The target is a YheU family protein from Pseudomonadota: MAAFLDIPPLALSEEALEGLLEEFASRDGTDYGERERSLAEKVADLRSQLTRGELCLLFDQDSETWDLCPREEAHRLLQTQESPGDS

The starting binder is a nanobody, numbered sequentially along its chain: EVQLVESGGGVVQPGGSLRLSCAASGFTIEFINMYWYRQAAGIERELIAAIRVFGPIEYVDSVKGRFTISRDNSENTMYLQMNSLRAEDTGLYYCARKLKFRINFLNPYPSETSWGQGTLVTVSS

Folding the sequences together gives this model.
């Protein structure tokens, strides 16, 4: 059974959080034709969504994978892994 | 841009010590899984030590007790302290980072391993 960690943004140093969000922003922006938004602006947007709780930062311990995921989907997943009817 | 630069290799006698450094740039090592590998001539690259974000430090049995992996987050540098060196430790030593991520559990990106160029360790009898 996969075990996901819910990583609060405040648990990371500023440098670590910024670096991680840059990895997400650079890959999420495969359509780079939007010249109005720099990498720094995309990172700030992601940070804002994390701070407001609209996104959650998860770490999947089994696959050692970071995941940036909407709160509703993260909540659903975290409840499922804590289900008493599942091993 | 992600870069890893190994240093500290050299020629030593059996029983000697070396300290390898892996200077990282373009990312912050604090929350990235970091690894040391070695490659002897004619052999596949072998994982020898790992320092993970969420998990224990791990060593292959042949170096356990002799090698110590560590990191200094303020210098963004990982180290490998190698003591009691043996002839079979001769090889090219690489540091590596491994990053896996996905967005909303969809279409995970392939895992990416970034490597340095290596630093040579020669243990001569």
């Amino acid at each position: 059974m996969a075990a996901f960690l819910d990583i609060p943004p405040l648990a990371l140093s500023e440098e670590a959080l910024e670096g991680l969000l840059e990895e997400f922003a650079s890959r999420d922006g495969t359509d780079y034709g939007e010249r109005e938004r720099s990498l720094a602006e995309k990172v700030a947007d992601l940070r804002s969504q994390l701070t407001r709780g609209e996104l959650c930062l998860l770490f999947d311990q089994d696959s050692e994978t970071w995941d940036l995921c909407p709160r509703e989907e993260a909540h659903r997943l975290l409840q499922t892994q804590e289900s008493p009817g599942d091993s | 841009e992600v870069q890893l630069v190994e240093s500290g290799g050299g020629v030593v006698q059996p029983g000697g010590s070396l300290r390898l450094s892996c200077a990282a740039s373009g990312f912050t090592i604090e929350f990235i899984n970091m690894y040391w590998y070695r490659q002897a001539a004619g052999i596949e690259r072998e994982l020898i030590a790992a320092i993970r974000v969420f998990g224990p430090i791990e060593y292959v049995d042949s170096v356990k007790g002799r090698f110590t992996i560590s990191r200094d987050n303020s210098e963004n540098t990982m180290y490998l302290q190698m003591n009691s060196l043996r002839a079979e430790d001769t090889g090219l030593y690489y540091c590596a980072r491994k990053l896996k991520f996905r967005i909303n559990f969809l279409n995970p990106y392939p895992s990416e391993t970034s490597w340095g160029q290596g630093t040579l360790v020669t243990v001569s009898s």

All structures and changes in binding described here are computed predictions, not measurements.

## Round 1: I103P

The binder's Ile103, in CDR3, rests against target Phe24 and Asp28. Variant I103P is predicted to behave as a compromised binder, so the starting design remains the baseline. No reliable pose emerges, but proline may restrict the loop just where its neighbours hydrogen-bond to the target's backbone.

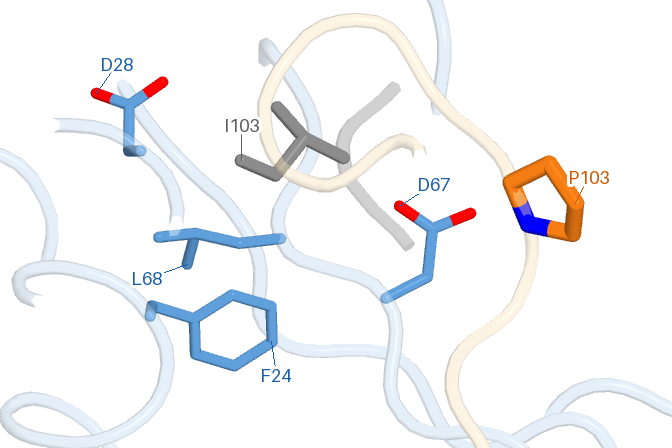
I103P laid onto the earlier pose, with the old side chain gray, the new one orange, and target Phe24, Asp28, Asp67 and Leu68 blue. Dashes in these pictures mark polar contacts in a single prediction; the discussion ignores those that don't recur across predictions.

## Round 2: Y109K

Tyr109 in CDR3 lies against target Arg27 and hydrogen-bonds to its backbone. With Y109K, predicted binding holds, and the baseline is unchanged. Lysine keeps the packing without the hydrogen bond, and binder Asn33 loses its bond to target Glu64, suggesting that neither bond is essential.

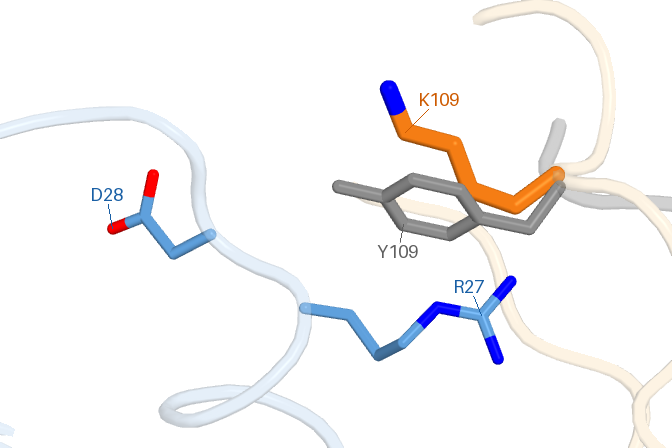
Y109K beside target Arg27 and Asp28.

## Round 3: F31L and F54P

Phe31 in CDR1 touches target Leu12, Ala16 and Trp66, while Phe54 in CDR2 covers target Leu5, Ile7, Phe59 and Trp66. Set against the baseline, the F31L/F54P variant shows inferior predicted binding and is dropped. It cannot be placed with confidence. Removing two rings from a hydrophobic surface is plausibly costly, though their effects cannot be separated.

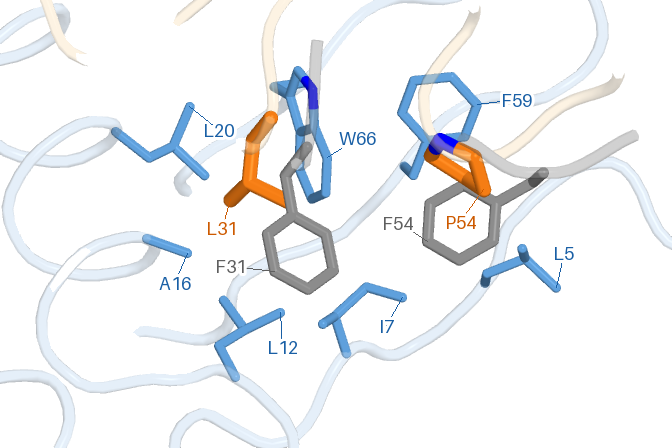
F31L and F54P with target Leu5, Ile7, Leu12, Ala16, Phe59 and Trp66.

## Round 4: F101L and I103W

In CDR3, Phe101 contacts target Phe24, Arg27 and Trp66, and Ile103 meets target Phe24 and Asp28. Given both F101L and I103W, the nanobody is expected to bind far more strongly, and this becomes the baseline.

Leu101 keeps the old partners and adds target Glu23. Trp103 reaches different residues, target Leu46 and Leu68, and binder Phe105 gains contact with target Glu73. A large indole probably suits these leucines, but this round alone cannot divide the credit.

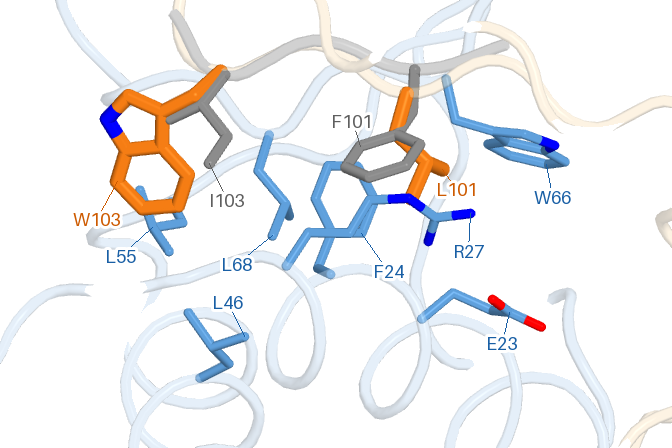
F101L and I103W among target Glu23, Phe24, Arg27, Leu46, Trp66 and Leu68.

## Round 5: E30S

Glu30 in CDR1 hydrogen-bonds to target Ser13 and leans on Ala16. It would seem that E30S leaves predicted affinity about where it was, so Glu30 stays. Serine loses the bond and only grazes target Ala16, which suggests these contacts contribute little.

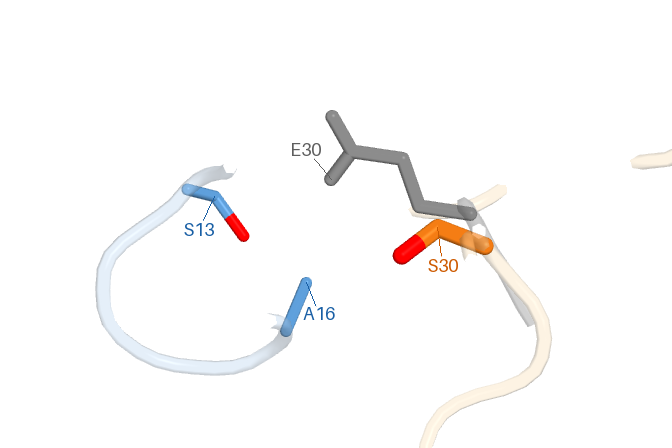
E30S near target Ser13 and Ala16.

## Round 6: R102Y and N104Y

Arg102 in CDR3 forms salt bridges with target Asp60 and Asp67. Binder Asn104 bonds through its backbone to target Asp67 and Leu68 and touches Cys69 and Pro70. Variant R102Y/N104Y behaves as a weaker binder in the prediction and is set aside.

The tyrosines preserve the backbone pairing with target Trp66 and Leu68, but both salt bridges and the bond from position 104 to Asp67 disappear. Lost charge is a likely cause, although either substitution could contribute.

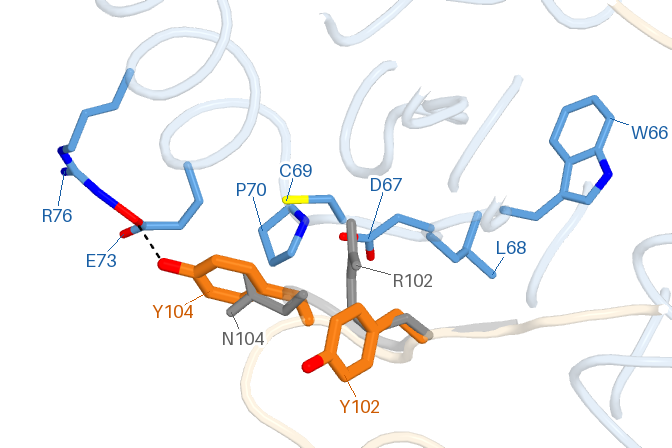
R102Y and N104Y along target Trp66, Asp67, Leu68, Cys69 and Pro70.

## Round 7: R102H

Here binder Arg102, the partner of target Asp60 and Asp67, changes alone. The computed consequence of R102H is that binding worsens, so arginine is retained. Histidine keeps the backbone bonds but makes neither salt bridge, and binder Phe105 loses touch with target Glu73. Being shorter and mostly neutral, histidine probably serves this acidic pair poorly.

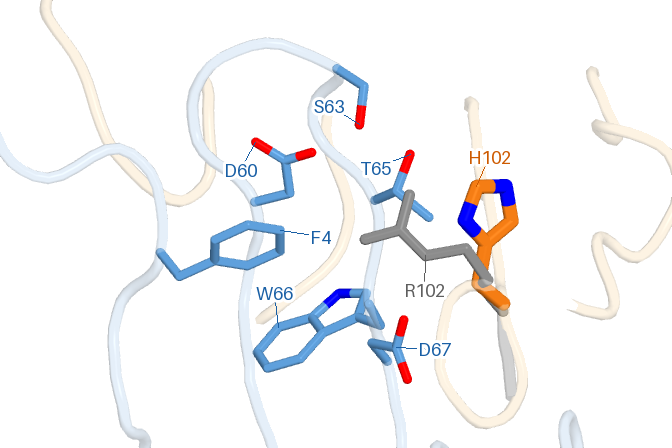
R102H with target Asp60, Thr65, Trp66 and Asp67.

## Round 8: F31D

In the current baseline, binder Phe31 sits against target Ala16 and Trp66, with a backbone hydrogen bond to the latter. The F31D variant is compared with it, and its modelled binding is inferior, so Phe31 remains. Aspartate keeps the bond and the Ala16 contact but no longer packs against Trp66. A small, charged group seems ill suited to this nonpolar patch.

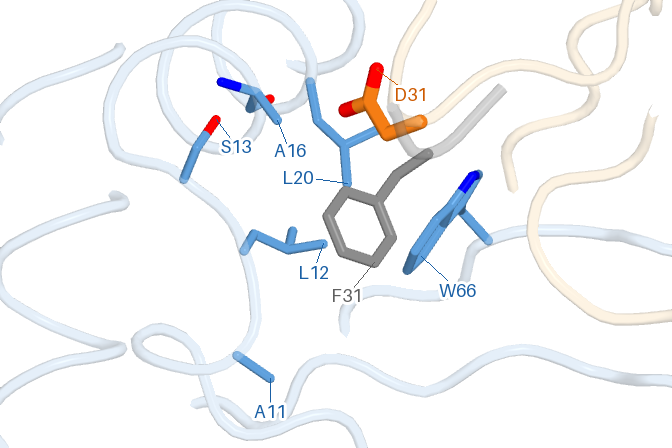
F31D facing target Leu12, Ala16, Leu20 and Trp66.

## Round 9: F105W

Phe105 in CDR3 touches target Phe4, Leu58, Asp67, Cys69, Glu73 and Leu77. If the binder takes F105W, it is predicted to bind more strongly, and the substitution joins the baseline.

Trp105 keeps the backbone bond to target Asp67, packs against only Glu73 and Leu77, and adds a hydrogen bond to Glu73. Unlike phenylalanine, tryptophan has a ring NH to donate, which may outweigh the reduced packing. Elsewhere, binder Arg102 settles against target Asp60, while binder Trp103 leaves target Leu46.

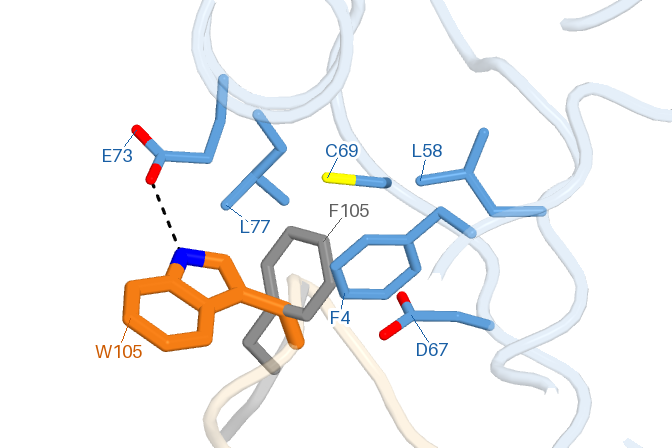
F105W among target Phe4, Leu58, Asp67, Cys69, Glu73 and Leu77.

## Round 10: N104F

Binder Asn104 now touches target Pro70 and retains its backbone bonds to Asp67 and Leu68. N104F appears to leave computed affinity far lower and is not kept. Phenylalanine reaches target Cys69, Glu73 and Leu77, while binder Trp105 loses its hydrogen bonds to target Asp67 and Glu73. The new ring may compete with its neighbour for the same surface.

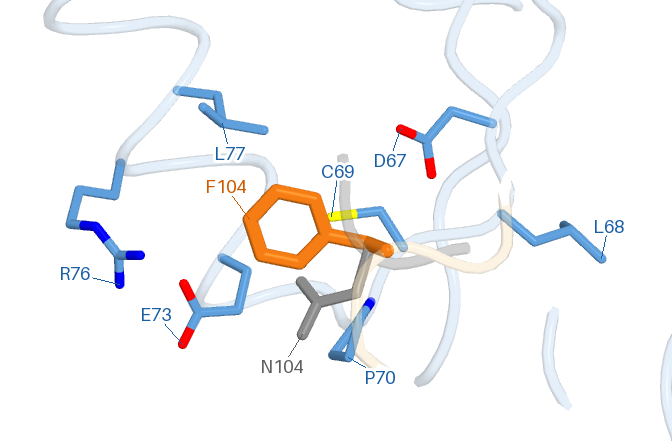
N104F beside target Cys69, Pro70, Glu73 and Leu77.

## Round 11: R102M

Binder Arg102 lies across target Thr65 and pairs with Asp60 and Asp67. Variant R102M is modelled as a severely compromised binder, and the baseline stands. Methionine retains the backbone pairing and contact with Asp67, but loses the salt bridges and the other packing. A long, flexible side chain apparently cannot replace the positive charge.

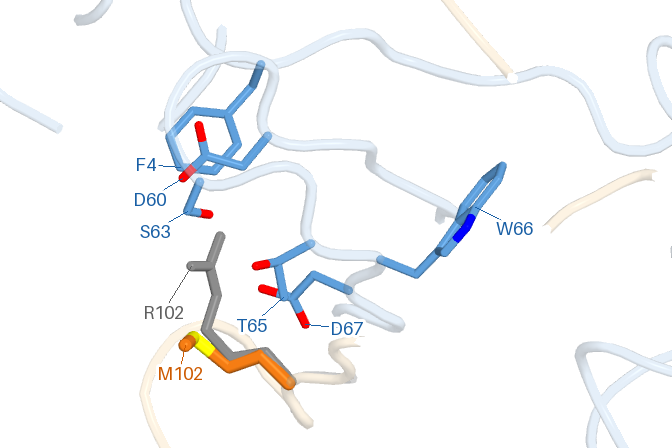
R102M near target Asp60, Thr65 and Asp67.

## Round 12: W103I

Binder Trp103 currently rests on target Leu55 and Leu68, and W103I restores the starting residue. Predicted binding worsens greatly, so tryptophan stays. Isoleucine touches only target Phe24, and binder Trp105 loses its hold on target Glu73. This isolates position 103 and suggests that tryptophan's reach mattered in round 4, while the separate value of F101L remains unknown.

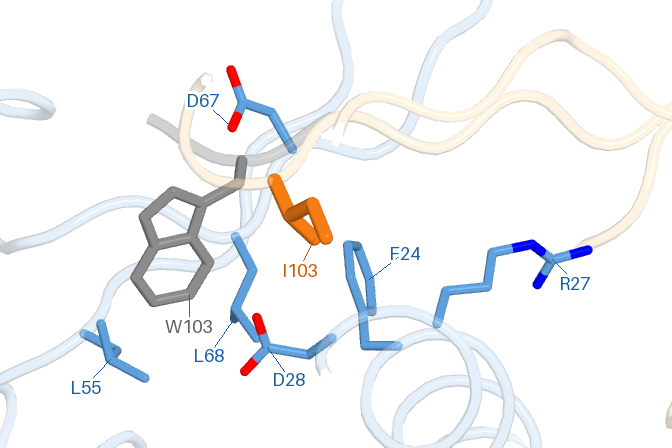
W103I with target Phe24, Leu55 and Leu68.

## Round 13: G55K

Gly55 in CDR2 makes no lasting contact with the target. Set against the baseline, the G55K variant has superior predicted binding and takes its place. Lys55 forms a salt bridge with target Glu64, which also pairs with binder Arg52. The added charge pairing is the likely benefit, although binder Val53 also gains contact with target Phe59 and several CDR1 contacts shift.

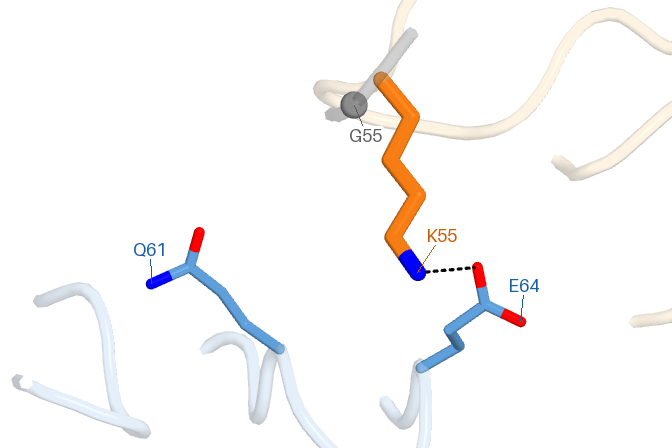
G55K beside target Gln61 and Glu64.

## Round 14: N104R

Binder Asn104 still meets target Pro70, with its backbone bonded to Asp67 and Leu68. With N104R, the nanobody is expected to bind less strongly, so asparagine is kept. Arginine preserves those contacts and even adds a salt bridge to target Glu73, while binder Tyr109 loses contact with target Phe24. The contacts do not readily explain the decline.

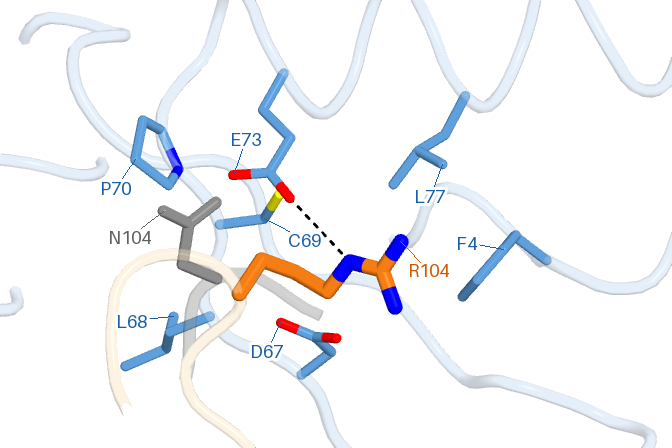
N104R with target Asp67, Leu68, Pro70 and Glu73.

## Round 15: L101Y

Binder Leu101 nestles against target Glu23, Phe24 and Arg27. It would seem that L101Y leaves predicted affinity much lower, and leucine remains. Tyrosine hydrogen-bonds to target Arg27 and trades Glu23 for Trp66. Farther away, binder Lys55 loses its salt bridge and binder Trp103 shifts off target Leu55. The larger, hydroxyl-bearing ring may alter how the whole binder sits.

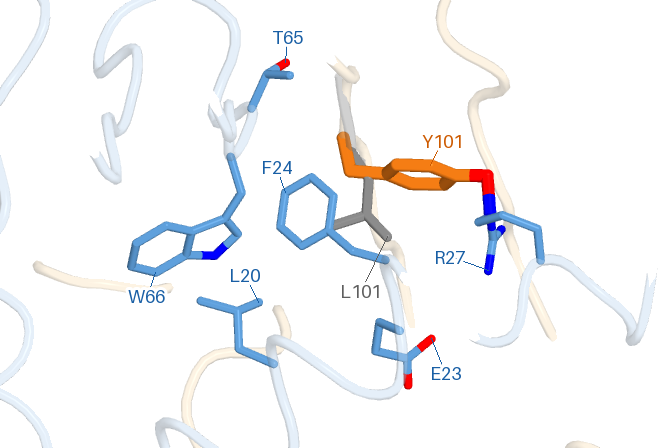
L101Y among target Glu23, Phe24, Arg27 and Trp66.

## Round 16: N104L

Binder Asn104, next to target Asp67, Leu68 and Pro70, is exchanged for a nonpolar residue of similar size. Variant N104L is predicted to behave as a much poorer binder and is dropped. Leucine keeps only the backbone pairing with Leu68, and binder Phe54, Arg102 and Trp103 each lose a packing partner. Asparagine's compact, polar side chain may support a loop shape that the replacements disturb.

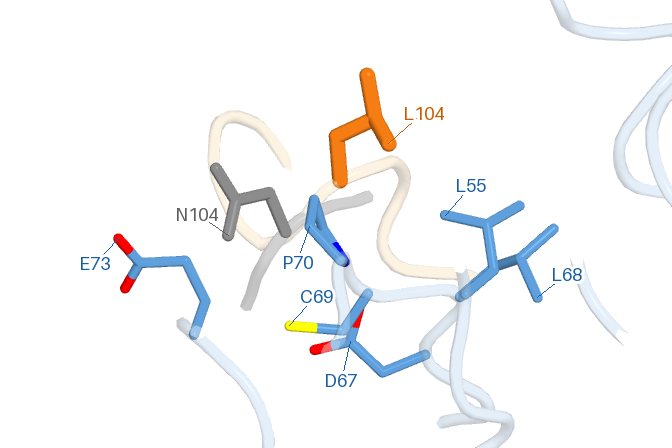
N104L near target Asp67, Leu68 and Pro70.

## What this target wants

The best design is the baseline set in round 13. It carries G55K, F101L, I103W and F105W, has a confidently modelled interface, and is predicted to bind far better than the start.

Its sequence is: EVQLVESGGGVVQPGGSLRLSCAASGFTIEFINMYWYRQAAGIERELIAAIRVFKPIEYVDSVKGRFTISRDNSENTMYLQMNSLRAEDTGLYYCARKLKLRWNWLNPYPSETSWGQGTLVTVSS

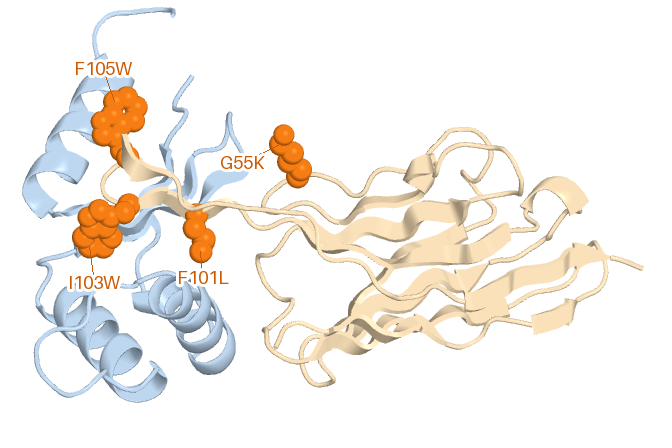
The whole final complex, with the target pale blue, the binder pale orange and the side chains that differ from the start as orange spheres.

The predictions favor a CDR3 whose backbone pairs with the target strand at Trp66 and Leu68. Along this loop, they prefer arginine at 102 for target Asp60 and Asp67, tryptophan at 103 for target Leu55 and Leu68, and tryptophan at 105 beside target Glu73 and Leu77. Leucine fares much better than tyrosine at binder position 101, and asparagine outperforms every replacement tried at 104.

Outside CDR3, they favor lysine at 55 opposite target Glu64, and keeping binder Phe31 and Phe54 on the hydrophobic surface around target Trp66, although Phe54 is never changed alone. Binder positions 30 and 109 each tolerate the one substitution tried.

The predictions argue against removing the charge at 102, placing proline or isoleucine at 103, putting aspartate at 31, or adding bulky or hydrophobic side chains at 104. A new hydrogen bond or salt bridge does not by itself ensure better predicted binding, so each is best judged alongside what the rest of the interface gives up.